# Designing a minibinder for NAD(+) diphosphatase

The target is NAD(+) diphosphatase from Pseudomonadota, possibly a single domain of the enzyme. Its binding site spans helices, strands and loops, mixing charged residues with aromatic and other nonpolar ones.

Target sequence: MAEIETLFAGADIDRATGMRHDAAALATAWQDPAARFLPVWEAQCLIRDGAAGRLTATELGARLPPPEQAVFLGLEAGAPRFAVQLASREMPADLGHFGGLRDLISMVPARDAALLAYARAMVNWHRQHRYCGACGAAVRLDEGGFVLRCTVEACGHRSFPRLDPAIIVLVHHDRHCLLGRQASWPEQRFSTIAGFVEPGEALEDAVRREVAEETNIHLAHCRYLGSQPWPFPASLMIGFHAAAATADIALNDGELAEARWFSRTDLAGGEVVLPPRASIAWRLIEAWFDAVPGPGLASLHRDGAFLRPAAVAPEQR

Starting minibinder, 67 residues: MEFTREHLNDPKFRKALMDALENTPPGIDPYDDDLSEEQRRYISDEARALLRFYDDNFDGGYYRRRR

Predicted structure:
Amino acid sequence: MAEIETLFAGADIDRATGMRHDAAALATAWQDPAARFLPVWEAQCLIRDGAAGRLTATELGARLPPPEQAVFLGLEAGAPRFAVQLASREMPADLGHFGGLRDLISMVPARDAALLAYARAMVNWHRQHRYCGACGAAVRLDEGGFVLRCTVEACGHRSFPRLDPAIIVLVHHDRHCLLGRQASWPEQRFSTIAGFVEPGEALEDAVRREVAEETNIHLAHCRYLGSQPWPFPASLMIGFHAAAATADIALNDGELAEARWFSRTDLAGGEVVLPPRASIAWRLIEAWFDAVPGPGLASLHRDGAFLRPAAVAPEQR
Amino acid sequence: MEFTREHLNDPKFRKALMDALENTPPGIDPYDDDLSEEQRRYISDEARALLRFYDDNFDGGYYRRRR
Repeated sequence: MAEIETLFAGADIDRATGMRHDAAALATAWQDPAARFLPVWEAQCLIRDGAAGRLTATELGARLPPPEQAVFLGLEAGAPRFAVQLASREMPADLGHFGGLRDLISMVPARDAALLAYARAMVNWHRQHRYCGACGAAVRLDEGGFVLRCTVEACGHRSFPRLDPAIIVLVHHDRHCLLGRQASWPEQRFSTIAGFVEPGEALEDAVRREVAEETNIHLAHCRYLGSQPWPFPASLMIGFHAAAATADIALNDGELAEARWFSRTDLAGGEVVLPPRASIAWRLIEAWFDAVPGPGLASLHRDGAFLRPAAVAPEQR
Repeated sequence: MEFTREHLNDPKFRKALMDALENTPPGIDPYDDDLSEEQRRYISDEARALLRFYDDNFDGGYYRRRR
């Protein structure tokens, strides 16, 4: 069973995790003529010539930080890659175009967007976690930037990269799927159910809890379909299909203004505004929609257009 | 409406921010008041405010700086 494809996943890089613990190997990689640096300025990534900006040490010049302030990302086709934070007050536009992560989706190949998302996530983690959680002293980078170590020797506290896991789920029952809308959304806009995982939960526990709390629907089983790195600032979106055991919707917690069971014919009818085609929510809906014979969801939904009803046979819903 | 860093203390705000980022088409400038009728079918005033908050606090003011 194939996983769904998602944005920012699948960077083409060997993370080379063993090298993170080998100071001599990291020093050699830093000095390698093939080494390239991915600069991050104010949470923005460098884009050059329709690709991720991979600069040499010479191109960065005086802007290149010391190696102990960089993230070792790994080996891209055997060549070392580092993420580096630029400290300049002004955007260094002479290096190229710095872009916000959501804009990267349309400006570079998907594999490059994933590499930039990885670089940005690591630099942002360093930016947001500057003090020891045990004693309040400053921290420094260790282990290729994957550890934040307290600068007070007697404390010795270490922090590791953190992710905020969130489930996102398409619930189905019979030939229908469950979509919801918040009161503040346009009235025709619907999406899948999502929510953060809480301490003490397995992913499936969070799926069952969120669906029950928001819609009163109880689930028989859940199936993982794929996940999406979502560094806004540090989420991991974890996608599921779930079969409902019950069907009576009640909006008891006030999270949703409306929740409905939609047939494929309903979605094809042009009145429902679905999530953006690039989102994991879209991918979950598409995987369900396309599980029956007929035109796929993508053939009905084009670049901001409404779904078209003419291509969907009723008996297949 | 405008959000501040103090809103990050509210779990409902954090979820609303996640939802806005996931469910809003990429490349929409949250400071643009001249949205087309088509765009208004995808994005609310609240989502725009959430995206402005994100831009200023997590994306280096990318859109604000371009104005």

All structures and outcomes here come from computational prediction, not experiment. Each trial edits the template, meaning the best binder design so far, and is compared with it.

## Helix 2 and accompanying loop positions

Trial 1. Does K15->W + D59->E leave the binder binding better or worse than the template?

Prediction: Worse, so the template stays. Binder K15 forms salt bridges with target E210, E214 and E255 and hydrogen-bonds to the target's A194 backbone. Binder D59 pairs with target R120. The variant cannot be placed reliably, so its contacts are unknown. Removing a positive charge from an acidic cluster is a plausible cause, but this trial does not separate the edits.

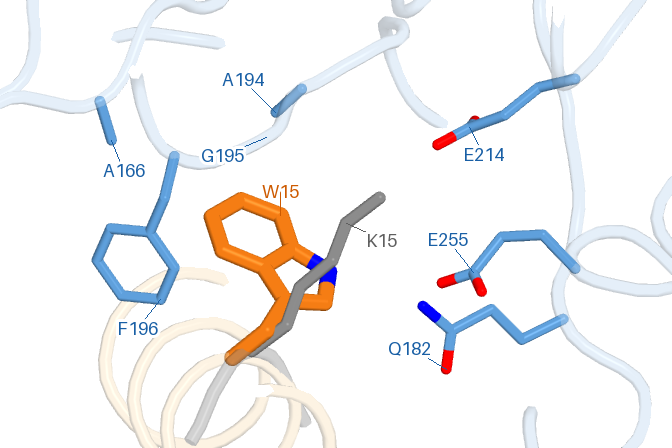
K15->W near target A194, E214 and E255, with the old side chain gray, the new one orange and target residues blue. Dashes in these pictures mark polar contacts in a single prediction; the description keeps to bonds found in a majority of the models.

Trial 2. What is the expected binding outcome of D19->L?

Prediction: Probably improved binding, and the edit joins the template. Binder D19, in helix 2, hydrogen-bonds to target Q182 but lies near the target's negative E255. Leucine instead rests against target W185. Relief of charge repulsion and the new nonpolar contact may outweigh the hydrogen bonds lost here and elsewhere.

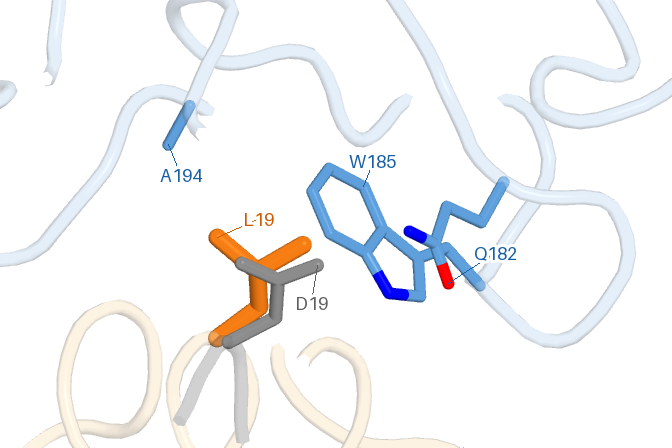
D19->L beside target Q182, W185 and A194.

Trial 3. What is the verdict on E22->I: tighter, looser or the same binding?

Prediction: About the same, so the edit is not kept. Binder E22, also in helix 2, hydrogen-bonds to target Q228 and the backbone of target I280 and A281. Isoleucine gives up those bonds and nestles against target W230, M237 and S279, while neighbouring binder residues lose some packing. Gains and losses appear to cancel.

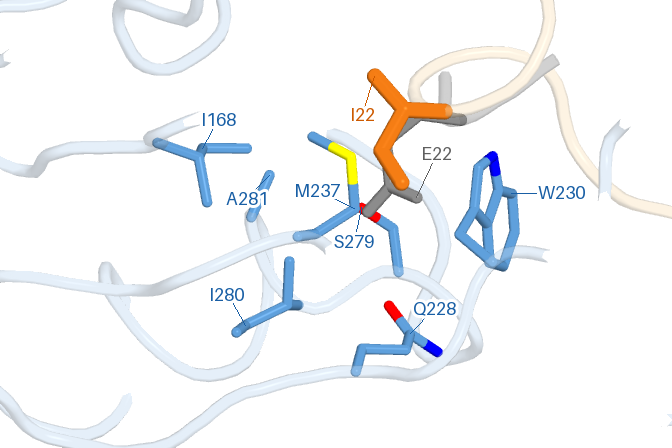
E22->I among target Q228, W230, M237 and S279.

Trial 4. Is binding better or worse with E22->I + P26->V + D32->E?

Prediction: Better, and all three edits are carried forward. Binder I22 trades glutamate's hydrogen bonds for packing against target I168 and M237. In the following loop, valine touches target I105 as proline does, while binder E32 loses the salt bridge that aspartate makes with target R308. Binder G60 regains a backbone hydrogen bond with target E42. These contacts do not clearly explain the gain, and no single edit can be credited.

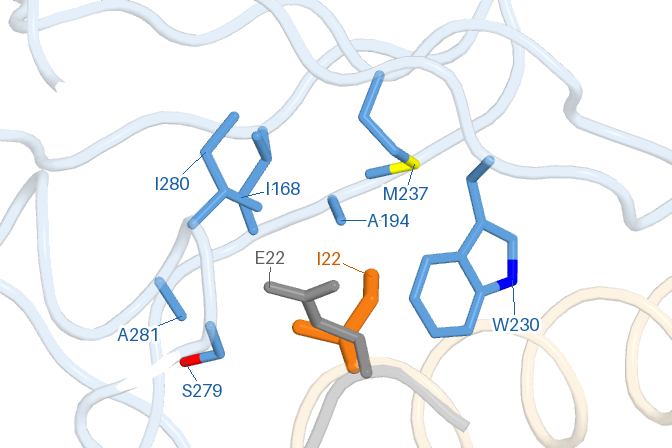
E22->I with target I168, W230, M237 and S279.

## The binder's loops and the target's charged patches

Trial 5. What is S44->T expected to do to binding?

Prediction: Probably diminish it, so serine stays. Binder S44 only grazes target S184 and P186. Threonine settles against that proline, but binder L19 loses contact with target W185, and binder I22 with target I168. The branched side chain may nudge this loop enough to disturb helix 2.

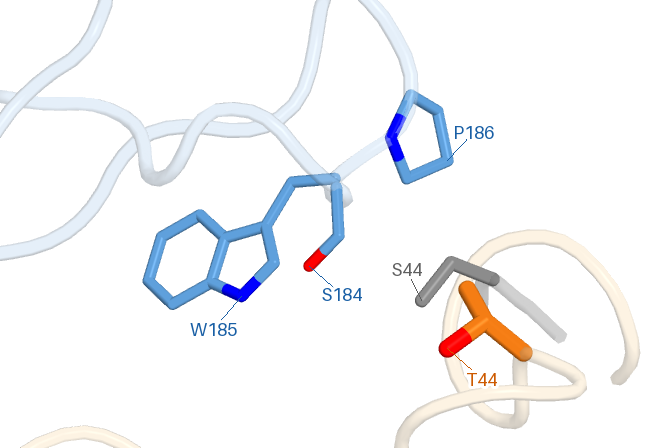
S44->T next to target S184, W185 and P186.

Trial 6. Does D34->N give tighter, looser or the same binding?

Prediction: Looser, and the edit is dropped. Neither residue at this loop position keeps a consistent contact with the target. Elsewhere, binder L21 loses a backbone hydrogen bond to target R102 and binder Y42 loses packing with target R189, while binder Y62 gains a hydrogen bond to target D103. Removing the charge may act indirectly, but the contacts do not show how.

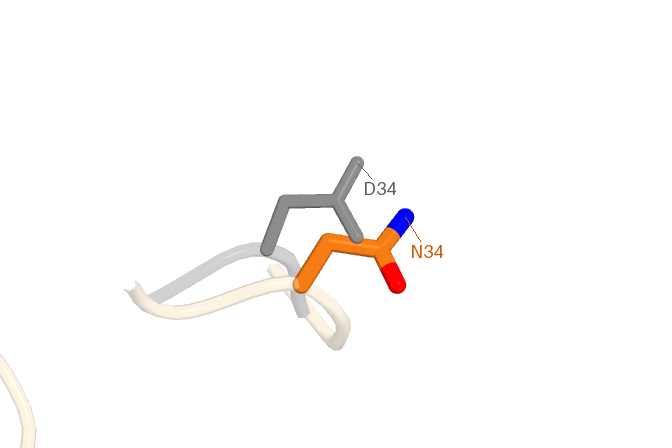
D34->N, with no target residue near enough to draw.

Trial 7. With D59->M, does the design bind better or worse than the template?

Prediction: Far worse, so aspartate remains. From its loop, binder D59 forms a salt bridge with target R120 and hydrogen bonds with target Q44 and the target's L101 backbone. Methionine loses these and merely brushes the surface around target A43 and G100. A short, negative side chain seems suited to this polar spot. The longer glutamate in trial 1 fits that reading, though it is not tested alone.

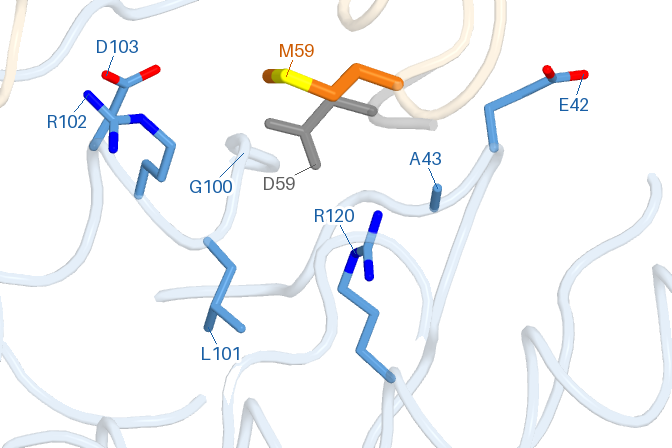
D59->M near target E42, G100, L101 and R120.

Trial 8. What binding outcome is expected from K15->Y?

Prediction: Probably greatly diminished binding, and the template holds. Tyrosine cannot reproduce the salt bridges from binder K15 to target E210, E214 and E255, and the variant has no dependable bound arrangement. With tryptophan in trial 1, this suggests that the acidic cluster calls for a positive charge from helix 2 and accommodates a bulky neutral ring poorly.

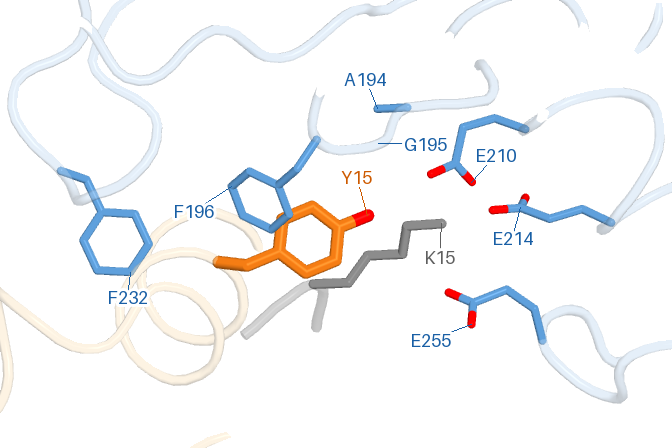
K15->Y, overlaid on the template's pose, near target E210, E214 and E255.

## In and around helix 3

Trial 9. What is the verdict on I43->M + A47->V: tighter, looser or the same?

Prediction: Tighter, and both edits enter the template. At binder loop position 43, methionine only skims target P186, as isoleucine does. In helix 4, valine reaches target W185, whereas alanine has no lasting contact. Binder T24 gains a hydrogen bond to target R189, binder I22 shifts from target I168 to S279, and binder L19 leaves target W185. Valine covering the tryptophan ring could explain the gain, but neither edit is isolated.

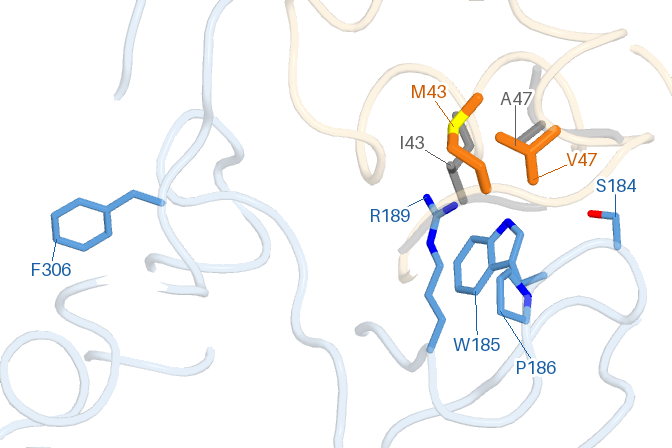
I43->M + A47->V beside target S184, W185, P186 and R189.

Trial 10. Does S36->L leave the design binding better or worse than the template?

Prediction: Neither; binding looks about equal, and serine is retained. Binder S36, in a loop, has no regular target partner. Leucine makes glancing contact with target F306, which binder E38 now also touches. Probably too little of the leucine is buried to matter.

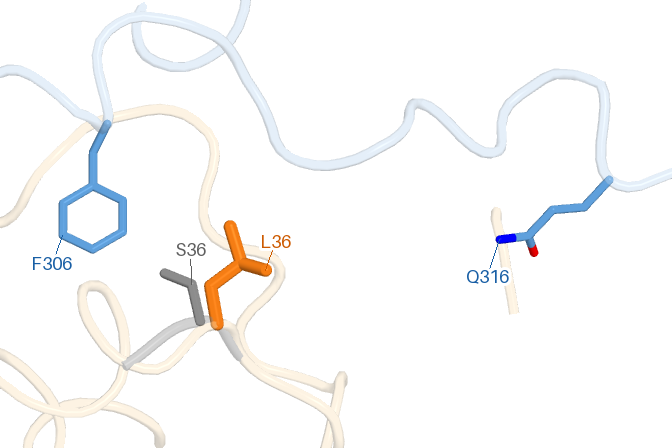
S36->L near target F306 and Q316.

Trial 11. What is the expected outcome of P25->V + Y42->Q?

Prediction: Probably much weaker binding, so neither edit is kept. Binder P25, in a loop, lies against target P276 and hydrogen-bonds through its backbone to target R102. Binder Y42, in helix 3, rests on target R189 and V273 and hydrogen-bonds to the target's L274 backbone. Where the variant sits is uncertain. Losing proline's rigidity, tyrosine's broad ring or both could be responsible.

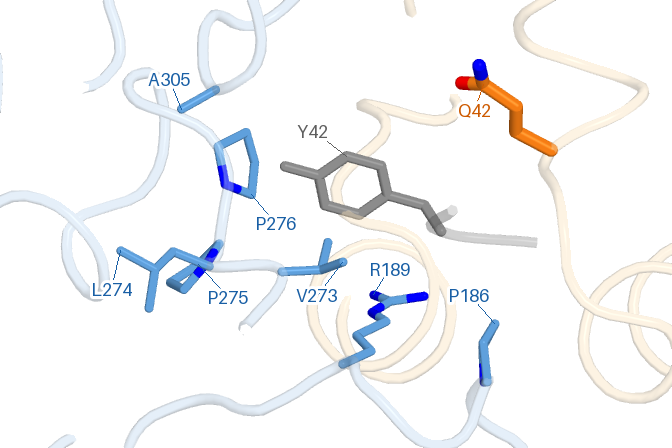
Y42->Q, overlaid on the template's pose, near target R189, V273 and L274.

Trial 12. Is binding tighter, looser or the same with R40->S?

Prediction: About the same, leaving the template unchanged. Binder R40, in helix 3, just reaches target P186, and serine makes no persistent contact. The arginine apparently adds little to the interface.

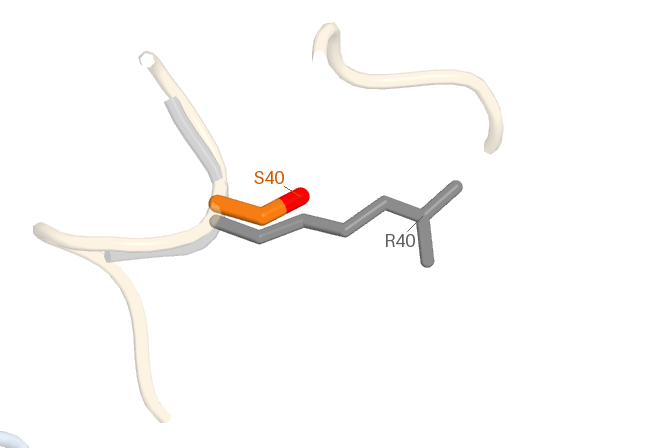
R40->S, with no target residue close enough to show.

## Helix 5 and the loop after helix 2

Trial 13. With Y62->L + Y63->W, does the binder hold the target better or worse than the template does?

Prediction: Worse, so both helix 5 tyrosines stay. Binder Y62 lies across target Q44, H97, G99 and D103, hydrogen-bonding to the histidine and aspartate. Leucine reaches only target G99. At binder position 63, tryptophan keeps tyrosine's packing against target D103 but loses its hydrogen bond. Reduced surface coverage, lost hydrogen bonds or both may account for the decline.

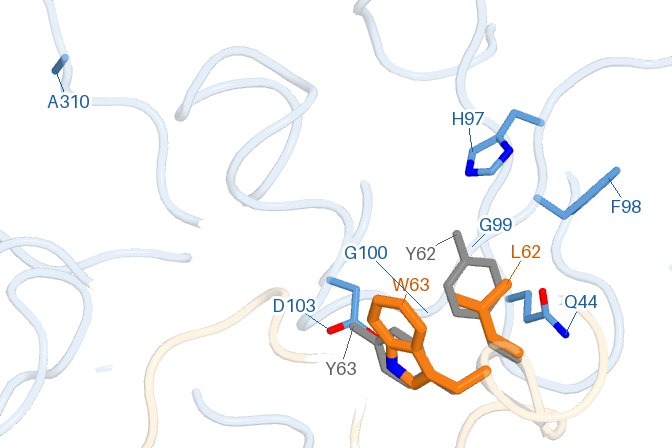
Y62->L + Y63->W beside target Q44, H97, G99 and D103.

Trial 14. What is Y62->F expected to do to binding?

Prediction: Probably leave it unchanged, and the edit is not adopted. Phenylalanine loses tyrosine's hydrogen bonds and its contact with target H97 but still covers target Q44, G99 and D103. The hydroxyl therefore seems dispensable, so trial 13 more likely reflects the missing ring, the change at binder position 63, or both.

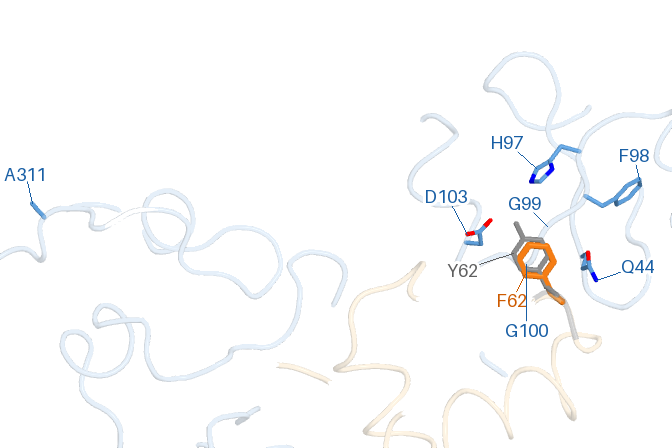
Y62->F with target Q44, H97, G99 and D103.

Trial 15. What is the verdict on V26->P: tighter, looser or the same?

Prediction: Tighter, and the original proline returns to the template. Both side chains sit against target R102 and I105. Neighbouring binder G27 gains a backbone hydrogen bond to target D103, although that aspartate loses packing with binder Y62 and now lies near the binder's negative D59. Proline may hold the loop in a favorable shape, which suggests that valine is only a passenger in trial 4.

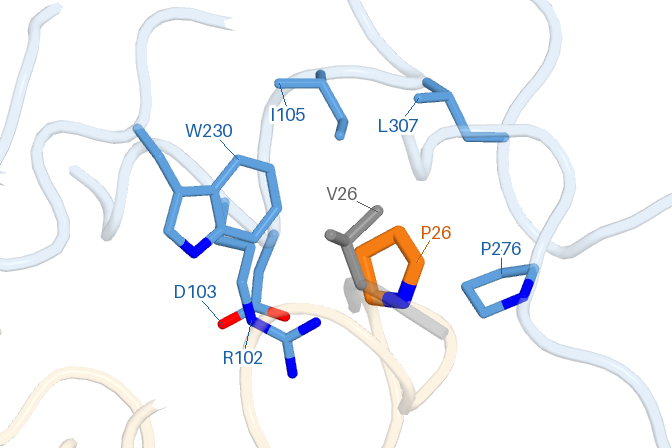
V26->P near target R102, D103 and I105.

## The whole interface

The best design overall comes from trial 15. It carries D19->L + E22->I + D32->E + I43->M + A47->V and is predicted to bind far better than the start, with a confidently modelled interface.

Final sequence: MEFTREHLNDPKFRKALMLALINTPPGIDPYEDDLSEEQRRYMSDEVRALLRFYDDNFDGGYYRRRR

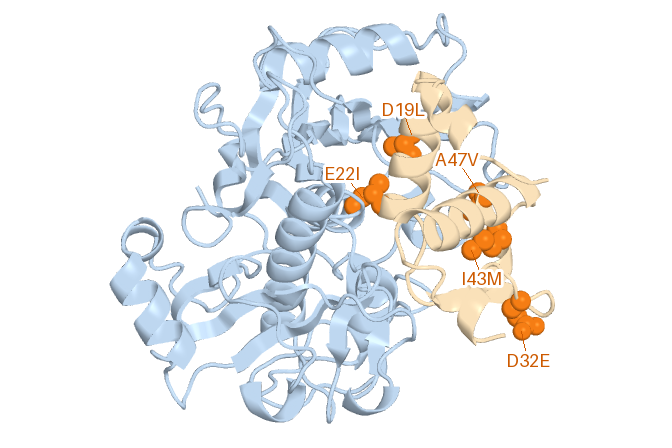
The final complex, with the target pale blue, the binder pale orange and side chains that differ from the start as orange spheres.

The predictions favor a binder anchored by complementary charges: lysine at binder position 15 facing target E210, E214 and E255, and aspartate at binder position 59 facing target R120. Along helix 2 they favor a nonpolar face, with binder M18, L21 and I22 meeting target F196, W230, F232 and M237, although I22 alone brings no gain. At binder position 19, leucine is preferred to an acid near target E255.

Around this core, they favor proline at binder position 26, keeping binder P25 and Y42, and probably an aromatic ring at binder position 62 beside Y63. Binder M43 and V47, near target P186 and W185, are supported only as a pair.

The predictions argue against swapping either charged anchor for a large neutral residue, and against even the conservative binder edits S44->T and D34->N. The edits tried at peripheral binder positions 36 and 40 make little computed difference.